A tryptophan, with two cysteines nearby, lay at the heart of the site that this nanobody was modelled against. The target was peptide methionine sulfoxide reductase MsrB, an enzyme that repairs oxidised methionine in proteins.

Target sequence: MSTSDKISKSEDEWRRQLTPIQYDILRKRGTERPFSGAYHNHHVDGVYHCAGCGLDLFRSDAKFDSGCGWPSYFQPTASDRIIEKPDNSHGMVRTEVICRRCGGHLGHVFNDGPAPTGLRYCINSAAITFIPDPPAPKPE

Starting nanobody: QLQLVESGGGLVQAGGSMRLSCAASRNIADLPIGWHRQAPGKQRELVAKIVDGRTSYADSVKGRFTISRDNTKNTVYLQMNSLKVEDTAVYYCAAIDHRLMYRYWGQGTQVTVSS

Backbone model:
């Protein structure tokens, strides 16, 4: 995904588009309480999209139960959908995960995840929306 | 930062009991806490947790394991009864700081259940 595909809006435009919790997380880098969001215990086939811009970010087949209280994925749908940045806030070194298209804060990635990647993308539920896969076609 | 140190592991015969302890370096009364385990060649799995005063357990340990917390000692416990060979694993204590979206881990303690 090139720089020309990125979305830029004023903070007032984002406030009008997003719910208060979505804005706090996507634009102000907030974090929802663990175990409180819509997707930490969600097991439906489909795709999770950025709540700000709709970019597809994670598929259900990469989702796993981490026990950490946030929806967790071992990889994104493709490497070009997210940006990973160092985050030295709070006296810690973490890696922030950002939507490539709109720059929205999604969460963090850690090295305590499962095979095949060993990674855990720890994502705020309010930063994403879910679109279920269509039912499989029935044979004639 | 938060440090967690597990203890109480060791060798126990199937059907036996064991109690694990996890000492925290500071107050953890308001944090979600839990125990995880990792058997050889397997992925680490959540075993038990306390969130907002509510306990929950993996199906494989329900009725046999009990998680508890002593906030005056900053210590978390896992009481394991009716142990099975398949409970053999390294057991890890974890605590979650929601402000940091971060999970602190202990170093782990080995539990080996022999038949």
């Amino acid at each position: 995904m090139s720089t020309s595909d990125k979305i830029s809006k004023s903070e007032d435009e984002w406030r009008r588009q997003l719910t208060p919790i979505q804005y706090d997380i996507l634009r102000k880098r907030g974090t929802e309480r663990p175990f409180s969001g819509a997707y930490h215990n969600h097991h439906v086939d489909g795709v999770y999209h950025c709540a700000g811009c709709g970019l597809d970010l994670f598929r259900s087949d990469a989702k796993f139960d981490s026990g950490c209280g946030w929806p967790s994925y071992f990889q994104p749908t493709a490497s070009d959908r997210i940006i990973e940045k160092p985050d030295n806030s709070h006296g810690m070194v973490r890696t922030e995960v950002i939507c490539r298209r709109c720059g929205g804060h999604l969460g963090h990635v850690f090295n305590d995840g499962p095979a095949p990647t060993g990674l855990r993308y720890c994502i705020n539920s309010a930063a994403i929306t879910f679109i279920p896969d269509p039912p499989a076609p029935k044979p004639e | 930062q938060l440090q967690l140190v597990e203890s109480g592991g060791g060798l126990v015969q199937a059907g036996g009991s064991m109690r694990l302890s996890c000492a925290a370096s500071r107050n953890i009364a308001d944090l979600p806490i839990g125990w995880h385990r990792q058997a050889p060649g397997k992925q680490r799995e959540l075993v038990a947790k306390i969130v907002d005063g509510r306990t929950s357990y993996a199906d494989s340990v329900k009725g046999r394991f009990t998680i508890s917390r002593d906030n005056t000692k900053n210590t978390v416990y896992l009481q394991m009864n009716s142990l099975k060979v398949e409970d053999t694993a390294v057991y890890y204590c974890a605590a979650i700081d929601h402000r940091l979206m971060y999970r602190y881990w202990g170093q782990g303690t080995q539990v080996t259940v022999s038949s």

All structures and binding effects here were computed, not measured, and may be mistaken. Residues are numbered sequentially along each chain, not by an antibody scheme.

The binder made most of its contacts through its third binding loop, CDR3, with help from CDR1, CDR2 and the framework. Each variant was built on the template, meaning the best design so far, initially the starting nanobody.

## Variant 1: position 102

Predicted binding was reduced with tryptophan in place of Tyr102. This CDR3 tyrosine had rested against the target's Met92, Arg94 and Phe110. The variant could not be placed reliably, so its contacts were unknown, but the larger double ring may have been hard to accommodate.

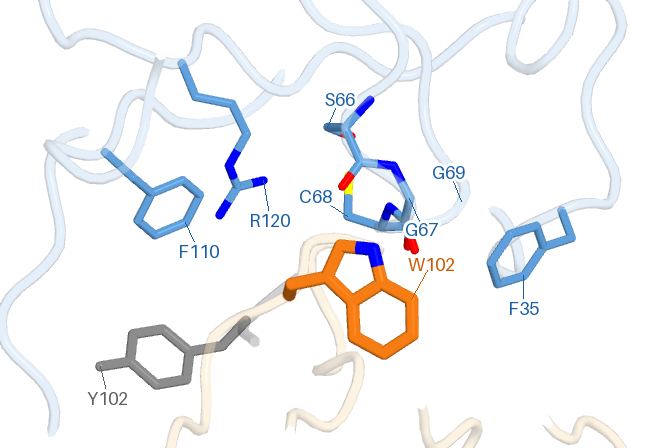
Tryptophan (orange) in place of Tyr102 (gray), overlaid on the template's pose, with target residues in blue, including Phe110 and Arg120. Each close-up shows one of several predicted models, with close polar atoms joined by dashes; some don't hold up in repeat predictions, and the text doesn't count them.

## Variant 2: position 101

With isoleucine in place of Met101, modelled binding was weaker than the template's. The methionine had reached from CDR3 into a pocket lined by the target's Thr31, Trp70, Gly107, Cys122 and Asn124. No dependable pose emerged for the variant. Isoleucine is also hydrophobic but shorter and branched, which suggested that shape mattered here.

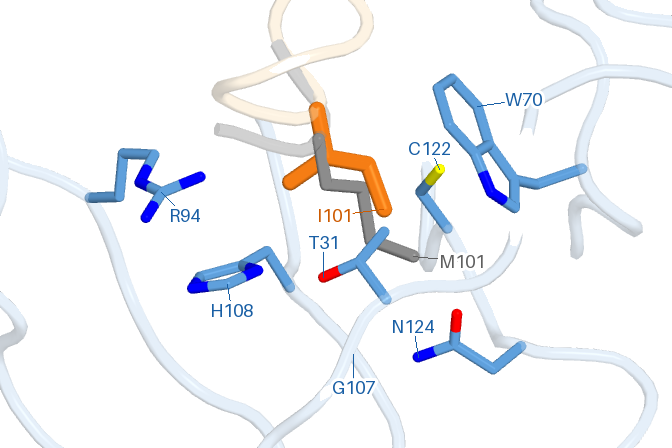
Isoleucine in place of Met101, with target residues including Thr31, Trp70 and Cys122.

## Variant 3: position 96

Tyrosine in place of Ile96 was predicted to disfavour the interaction. The isoleucine, early in CDR3, had sat on a nonpolar patch formed by the target's Pro34, Phe35, Cys68 and Trp70. The new arrangement was uncertain, though a long, rigid ring could plausibly have crowded that patch.

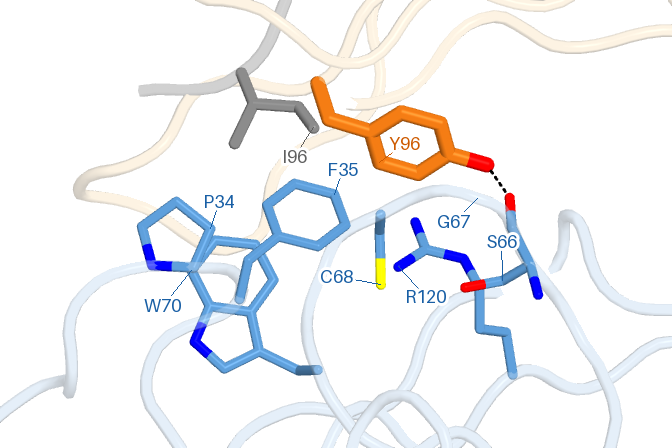
Tyrosine in place of Ile96, with target residues including Pro34, Phe35, Cys68 and Trp70.

## Variant 4: position 103

Computed affinity fell with glutamate in place of Arg103. This CDR3 arginine had hydrogen-bonded to the target's Ser66 backbone, leaned on Cys68 and formed a salt bridge with Asp112, while lying near the like-charged Arg120. The variant had no trustworthy pose. Reversing the charge presumably turned attraction to Asp112 into repulsion.

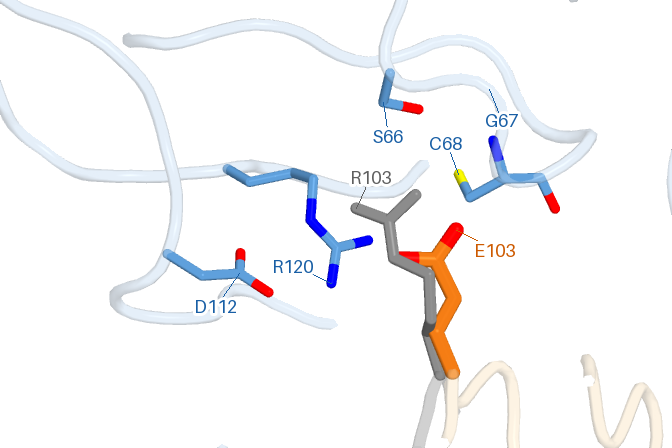
Glutamate in place of Arg103, with the target's Ser66, Gly67, Cys68, Asp112 and Arg120.

## Variant 5: positions 96 and 102

Predicted binding was reduced with leucine in place of Ile96 and arginine in place of Tyr102. The original residues had covered separate, largely nonpolar patches, around the target's Trp70 and Phe110 respectively. One substitution shifted a branch point, and the other exchanged a ring for a charge. Their contacts remained unresolved, and neither could be blamed alone.

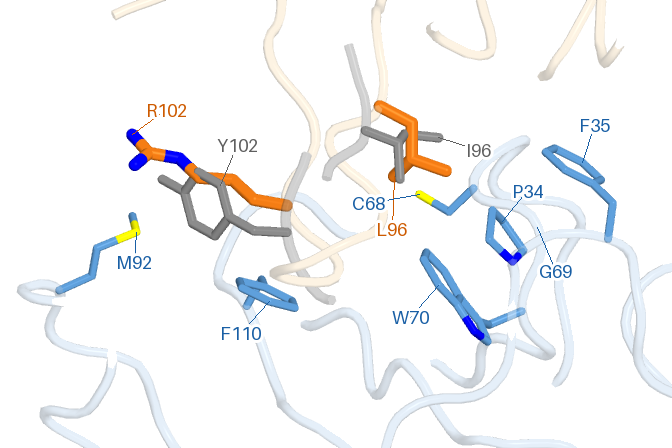
Leucine in place of Ile96 and arginine in place of Tyr102, with target residues including Trp70, Met92 and Phe110.

## Variant 6: position 101

With leucine in place of Met101, binding was expected to be weaker than the template's. Leucine often substitutes well for methionine, yet this variant found no convincing placement. Like the isoleucine result, this suggested that the target pocket by Trp70 and Cys122 preferred a slender, unbranched chain.

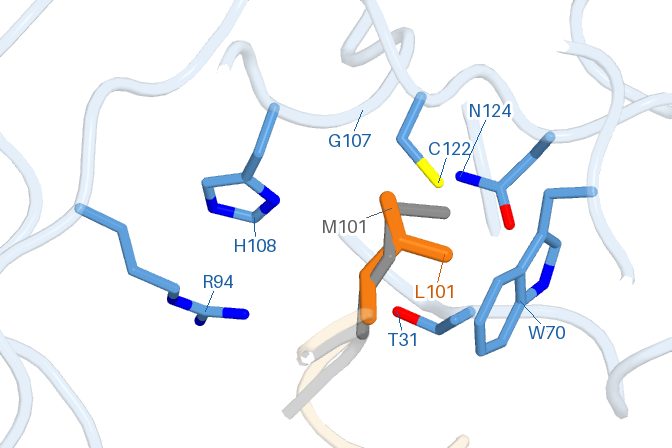
Leucine in place of Met101, with target residues including Trp70, Cys122 and Asn124.

## Variant 7: position 101

Aspartate in place of Met101 disfavoured the modelled interaction, and its position on the target was unclear. A short, charged side chain would probably fill little of the space that methionine had occupied beside the target's Trp70, and burying a carboxylate means stripping away tightly held water.

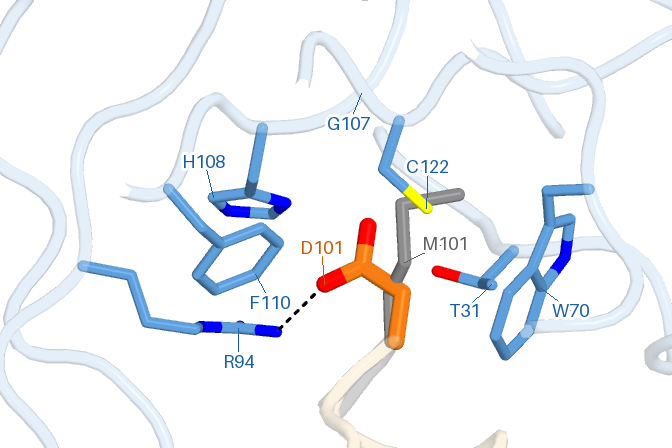
Aspartate in place of Met101, with target residues including Trp70, Arg94 and His108.

## Variant 8: positions 100 and 104

Computed affinity dropped with histidine in place of Leu100 and asparagine in place of Tyr104, both in CDR3. The leucine had lain against the target's His90 and Met92, its backbone hydrogen-bonded to Arg94, whereas the tyrosine had only grazed Met92. Lost hydrophobic contact was a possible cause, but the new pose was unreliable and the two effects could not be separated.

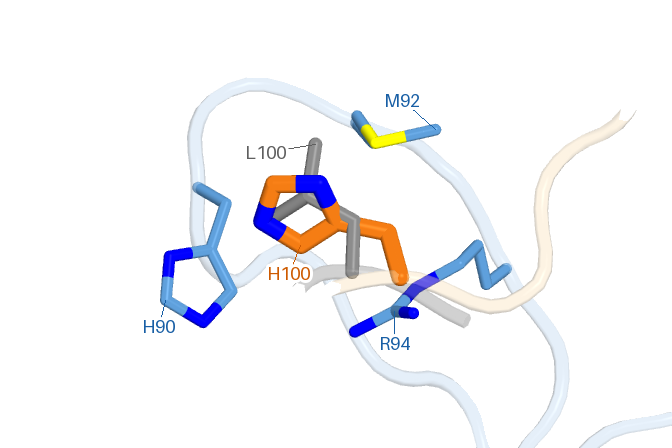
Histidine in place of Leu100, with the target's His90, Met92 and Arg94.

## Variant 9: position 32

Predicted binding was reduced with glutamate in place of Pro32. This CDR1 proline had rested on the target's Phe35. The variant yielded no firm structure of the complex, but a carboxylate would probably make a poor partner for that nonpolar ring.

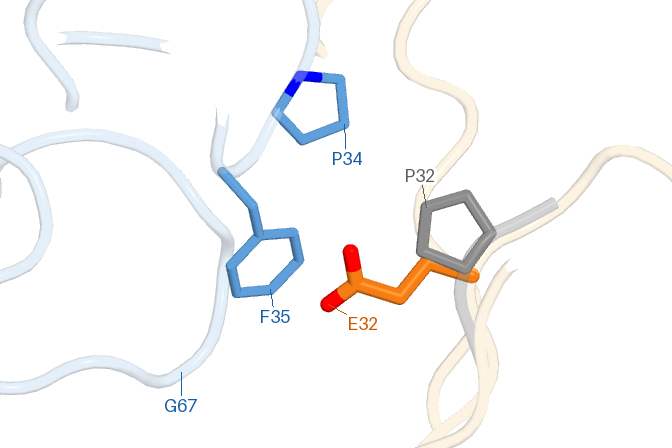
Glutamate in place of Pro32, overlaid on the template's pose, with the target's Pro34, Phe35 and Gly67.

## Variant 10: position 103

With methionine in place of Arg103, modelled binding was stronger than the template's. Methionine kept the contact with the target's Cys68, gave up the bonds to Ser66 and Asp112, and removed the positive charge near Arg120. The binder's Tyr102 also lost contact with the target's Arg94.

Since glutamate had fared worse than arginine, a neutral side chain seemed the best fit: with both Asp112 and Arg120 nearby on the target, either charge could meet repulsion. This variant became the template.

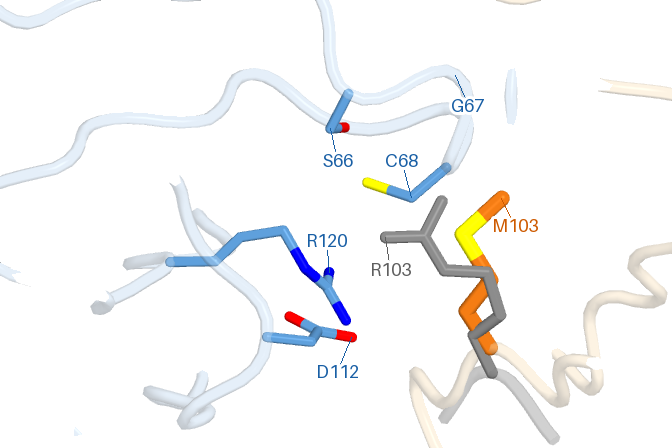
Methionine in place of Arg103, with target residues including Cys68, Asp112 and Arg120.

## Variant 11: position 99

Proline in place of Arg99 was predicted to favour the interaction. Neither CDR3 residue made much direct contact: arginine had brushed the target's His90, and proline skimmed Thr31 and Arg94. Next door, however, the binder's His98 gained hydrogen bonds to the target backbone at Thr31 and Glu32, and its Leu100 settled against the target's Arg94.

Proline restricts the backbone, so it may have held the loop in a shape that presented its neighbours better. The substitution was carried forward.

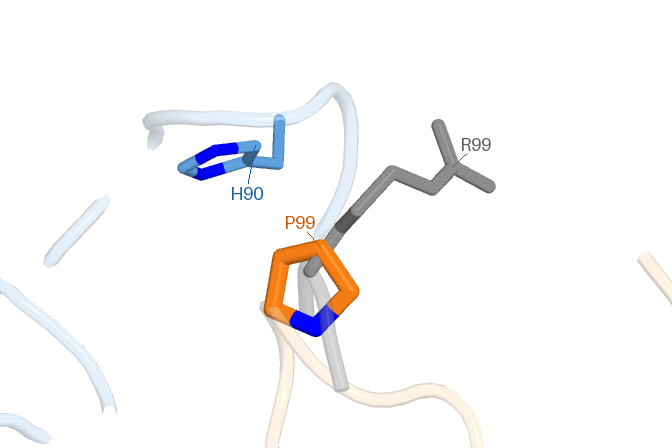
Proline in place of Arg99, with the target's His90.

## Variant 12: position 32

Computed affinity was roughly preserved with tyrosine in place of Pro32. In this template the proline only lightly touched the target's Pro34 and Phe35. Tyrosine pressed against Pro34 and hydrogen-bonded to the target's Arg33, which also gained a salt bridge with the binder's Asp52. The added contacts brought no clear benefit, perhaps because water competed for the polar groups. The template kept proline.

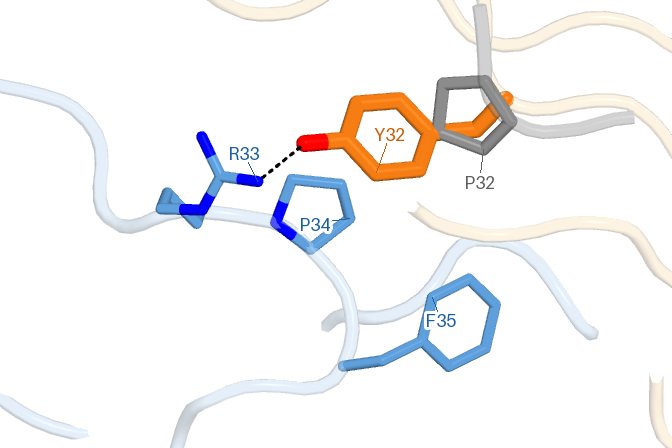
Tyrosine in place of Pro32, with the target's Arg33, Pro34 and Phe35.

## Variant 13: positions 96 and 98

Predicted binding improved with valine in place of Ile96 and tyrosine in place of His98. Valine retained contact with the target's Cys68 and Trp70 but no longer reached Phe35. Tyrosine kept histidine's hydrogen bond to the target's Thr31 backbone and its contacts with Arg33, Pro34 and Trp70. It lost the bond to Glu32 but now lay against both Thr31 and Glu32.

Elsewhere, the binder's Pro32 regained the target's Phe35. Framework residues Gln43 and Arg44 formed hydrogen bonds to the target backbone at Ala115 and Asp112 respectively, while the binder's His36 left the target's Gly67. A larger ring and a smaller neighbour may have fitted well together, though neither was tested alone. Both entered the template.

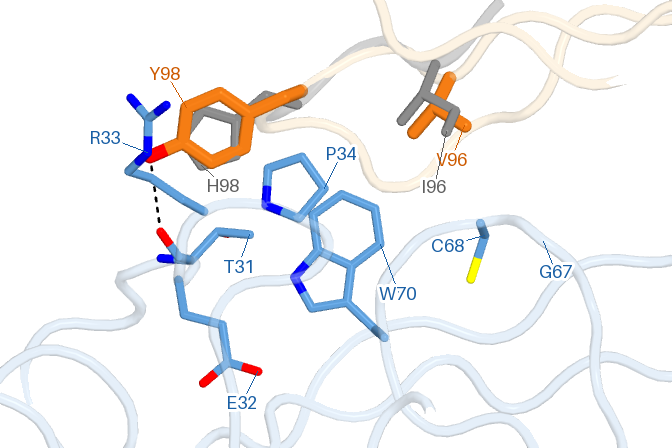
Valine in place of Ile96 and tyrosine in place of His98, with target residues including Thr31, Pro34, Cys68 and Trp70.

## Variant 14: position 98

With phenylalanine in place of Tyr98, modelled binding was about the same as the template's. The ring still covered the target's Thr31 through Pro34 and Trp70. The hydrogen bond to Thr31 disappeared, as did the contact of framework Leu46 with the target's Gly67. This suggested that the ring mattered more than its hydroxyl. Tyrosine stayed in the template.

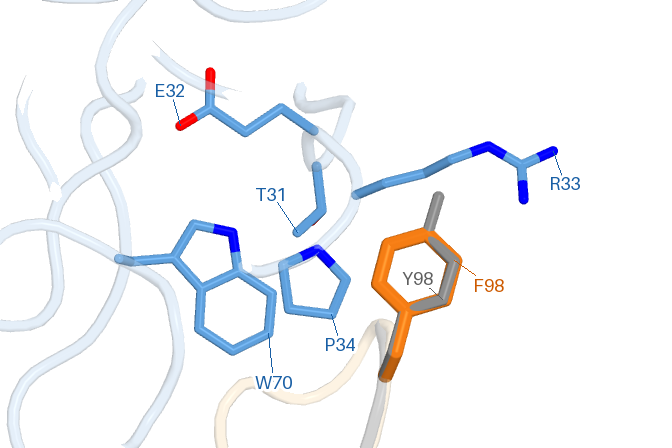
Phenylalanine in place of Tyr98, with the target's Thr31, Glu32, Arg33, Pro34 and Trp70.

## Variant 15: position 101

Lysine in place of Met101 strongly disfavoured the predicted interaction. Lysine still touched the target's Trp70, Phe110 and Cys122, kept the backbone hydrogen bond to Arg120, and hydrogen-bonded to Asn124, but it lost Thr31 and Gly107. The binder's Tyr98 also lost its bond to the target's Thr31 and its contact with Glu32.

An unbranched chain was evidently not enough. The new hydrogen bond probably could not repay the cost of burying a charge in a largely nonpolar pocket.

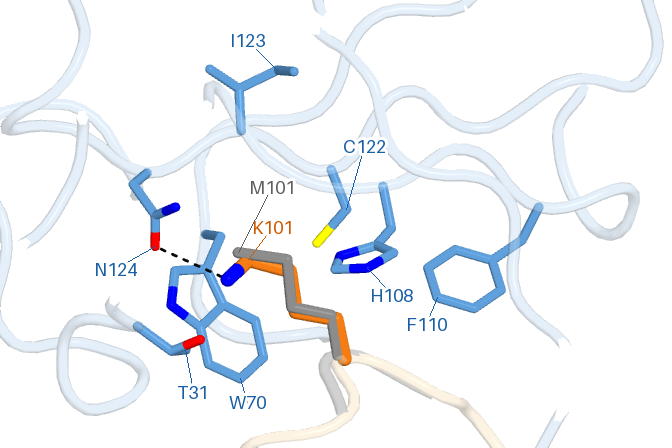
Lysine in place of Met101, with target residues including Trp70, Phe110, Cys122 and Asn124.

## Variant 16: positions 101 and 103

Computed affinity fell sharply with aspartate in place of Met101 and valine in place of Met103. Aspartate stayed against the target's Trp70, formed a salt bridge with Arg94 and hydrogen-bonded to His108, but lost methionine's other pocket contacts. Valine touched the target's Cys68 but not Arg120, which Met103 had reached in the template. Several contacts shifted elsewhere too.

Aspartate had already been unfavourable alone, so a poorly filled pocket probably contributed. Valine's share was unknown.

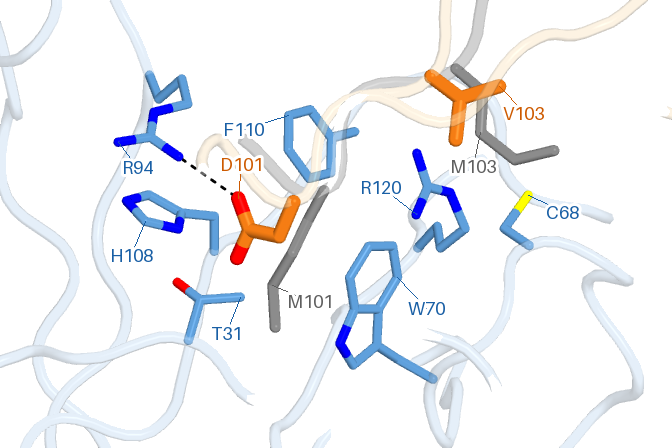
Aspartate in place of Met101 and valine in place of Met103, with target residues including Cys68, Trp70, Arg94 and His108.

## Variant 17: positions 32 and 102

Predicted binding was reduced with asparagine in place of Pro32 and leucine in place of Tyr102. Both kept their target partners: Phe35 for asparagine, Met92 and Phe110 for leucine. However, the binder's Leu100 lost the target's Met92, and its Met101 lost the target's Asn124. CDR3 may have sat less snugly, but the contacts did not reveal which substitution was responsible, and neither was kept.

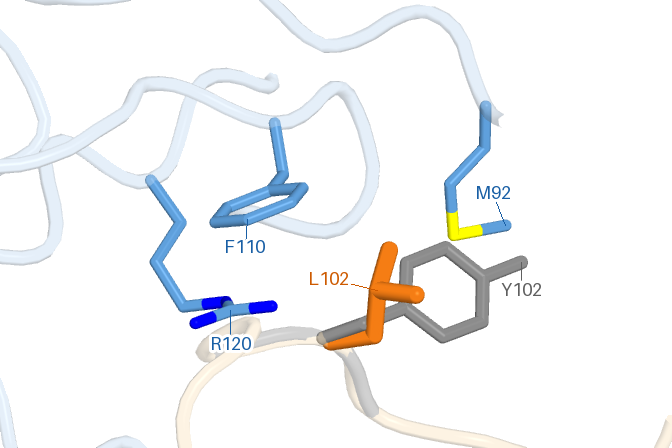
Leucine in place of Tyr102, with the target's Met92, Phe110 and Arg120.

## The resulting design

The best design was variant 13, which carried Val96, Tyr98, Pro99 and Met103. It was predicted to bind far better than the starting nanobody, and its interface was modelled with confidence.

Final sequence: QLQLVESGGGLVQAGGSMRLSCAASRNIADLPIGWHRQAPGKQRELVAKIVDGRTSYADSVKGRFTISRDNTKNTVYLQMNSLKVEDTAVYYCAAVDYPLMYMYWGQGTQVTVSS

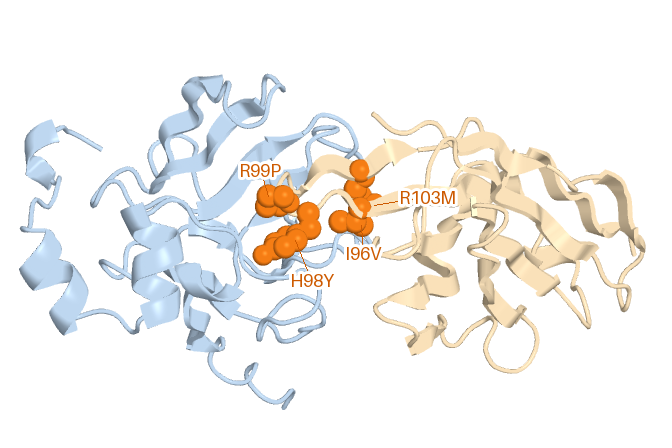
The whole final complex, with the target in pale blue, the binder in pale orange and the side chains that differ from the start as orange spheres.

The predictions favoured a largely hydrophobic CDR3 anchored by Met101, whose slender, neutral chain occupied the pocket by the target's Trp70, Phe110 and Cys122. Around it, they favoured an aromatic ring at binder position 98 paired with valine at 96, proline at 99, and uncharged methionine at 103 against the target's Cys68 and Arg120. They also supported keeping Leu100 and Tyr102 over the target's Met92, although Leu100 was never changed alone. At the edges, the binder's Pro32, Lys49 and Val51 met the target's Phe35, with tyrosine tolerated at 32, while framework Gln43, Arg44 and Trp105 hydrogen-bonded to the target loop bearing Asp112 and Ala115.

The predictions argued against branching or charge at binder position 101, charge of either sign at 103, glutamate at 32, and the added bulk of tyrosine at 96 or tryptophan at 102. Overall, they favoured well-fitted neutral side chains over extra salt bridges.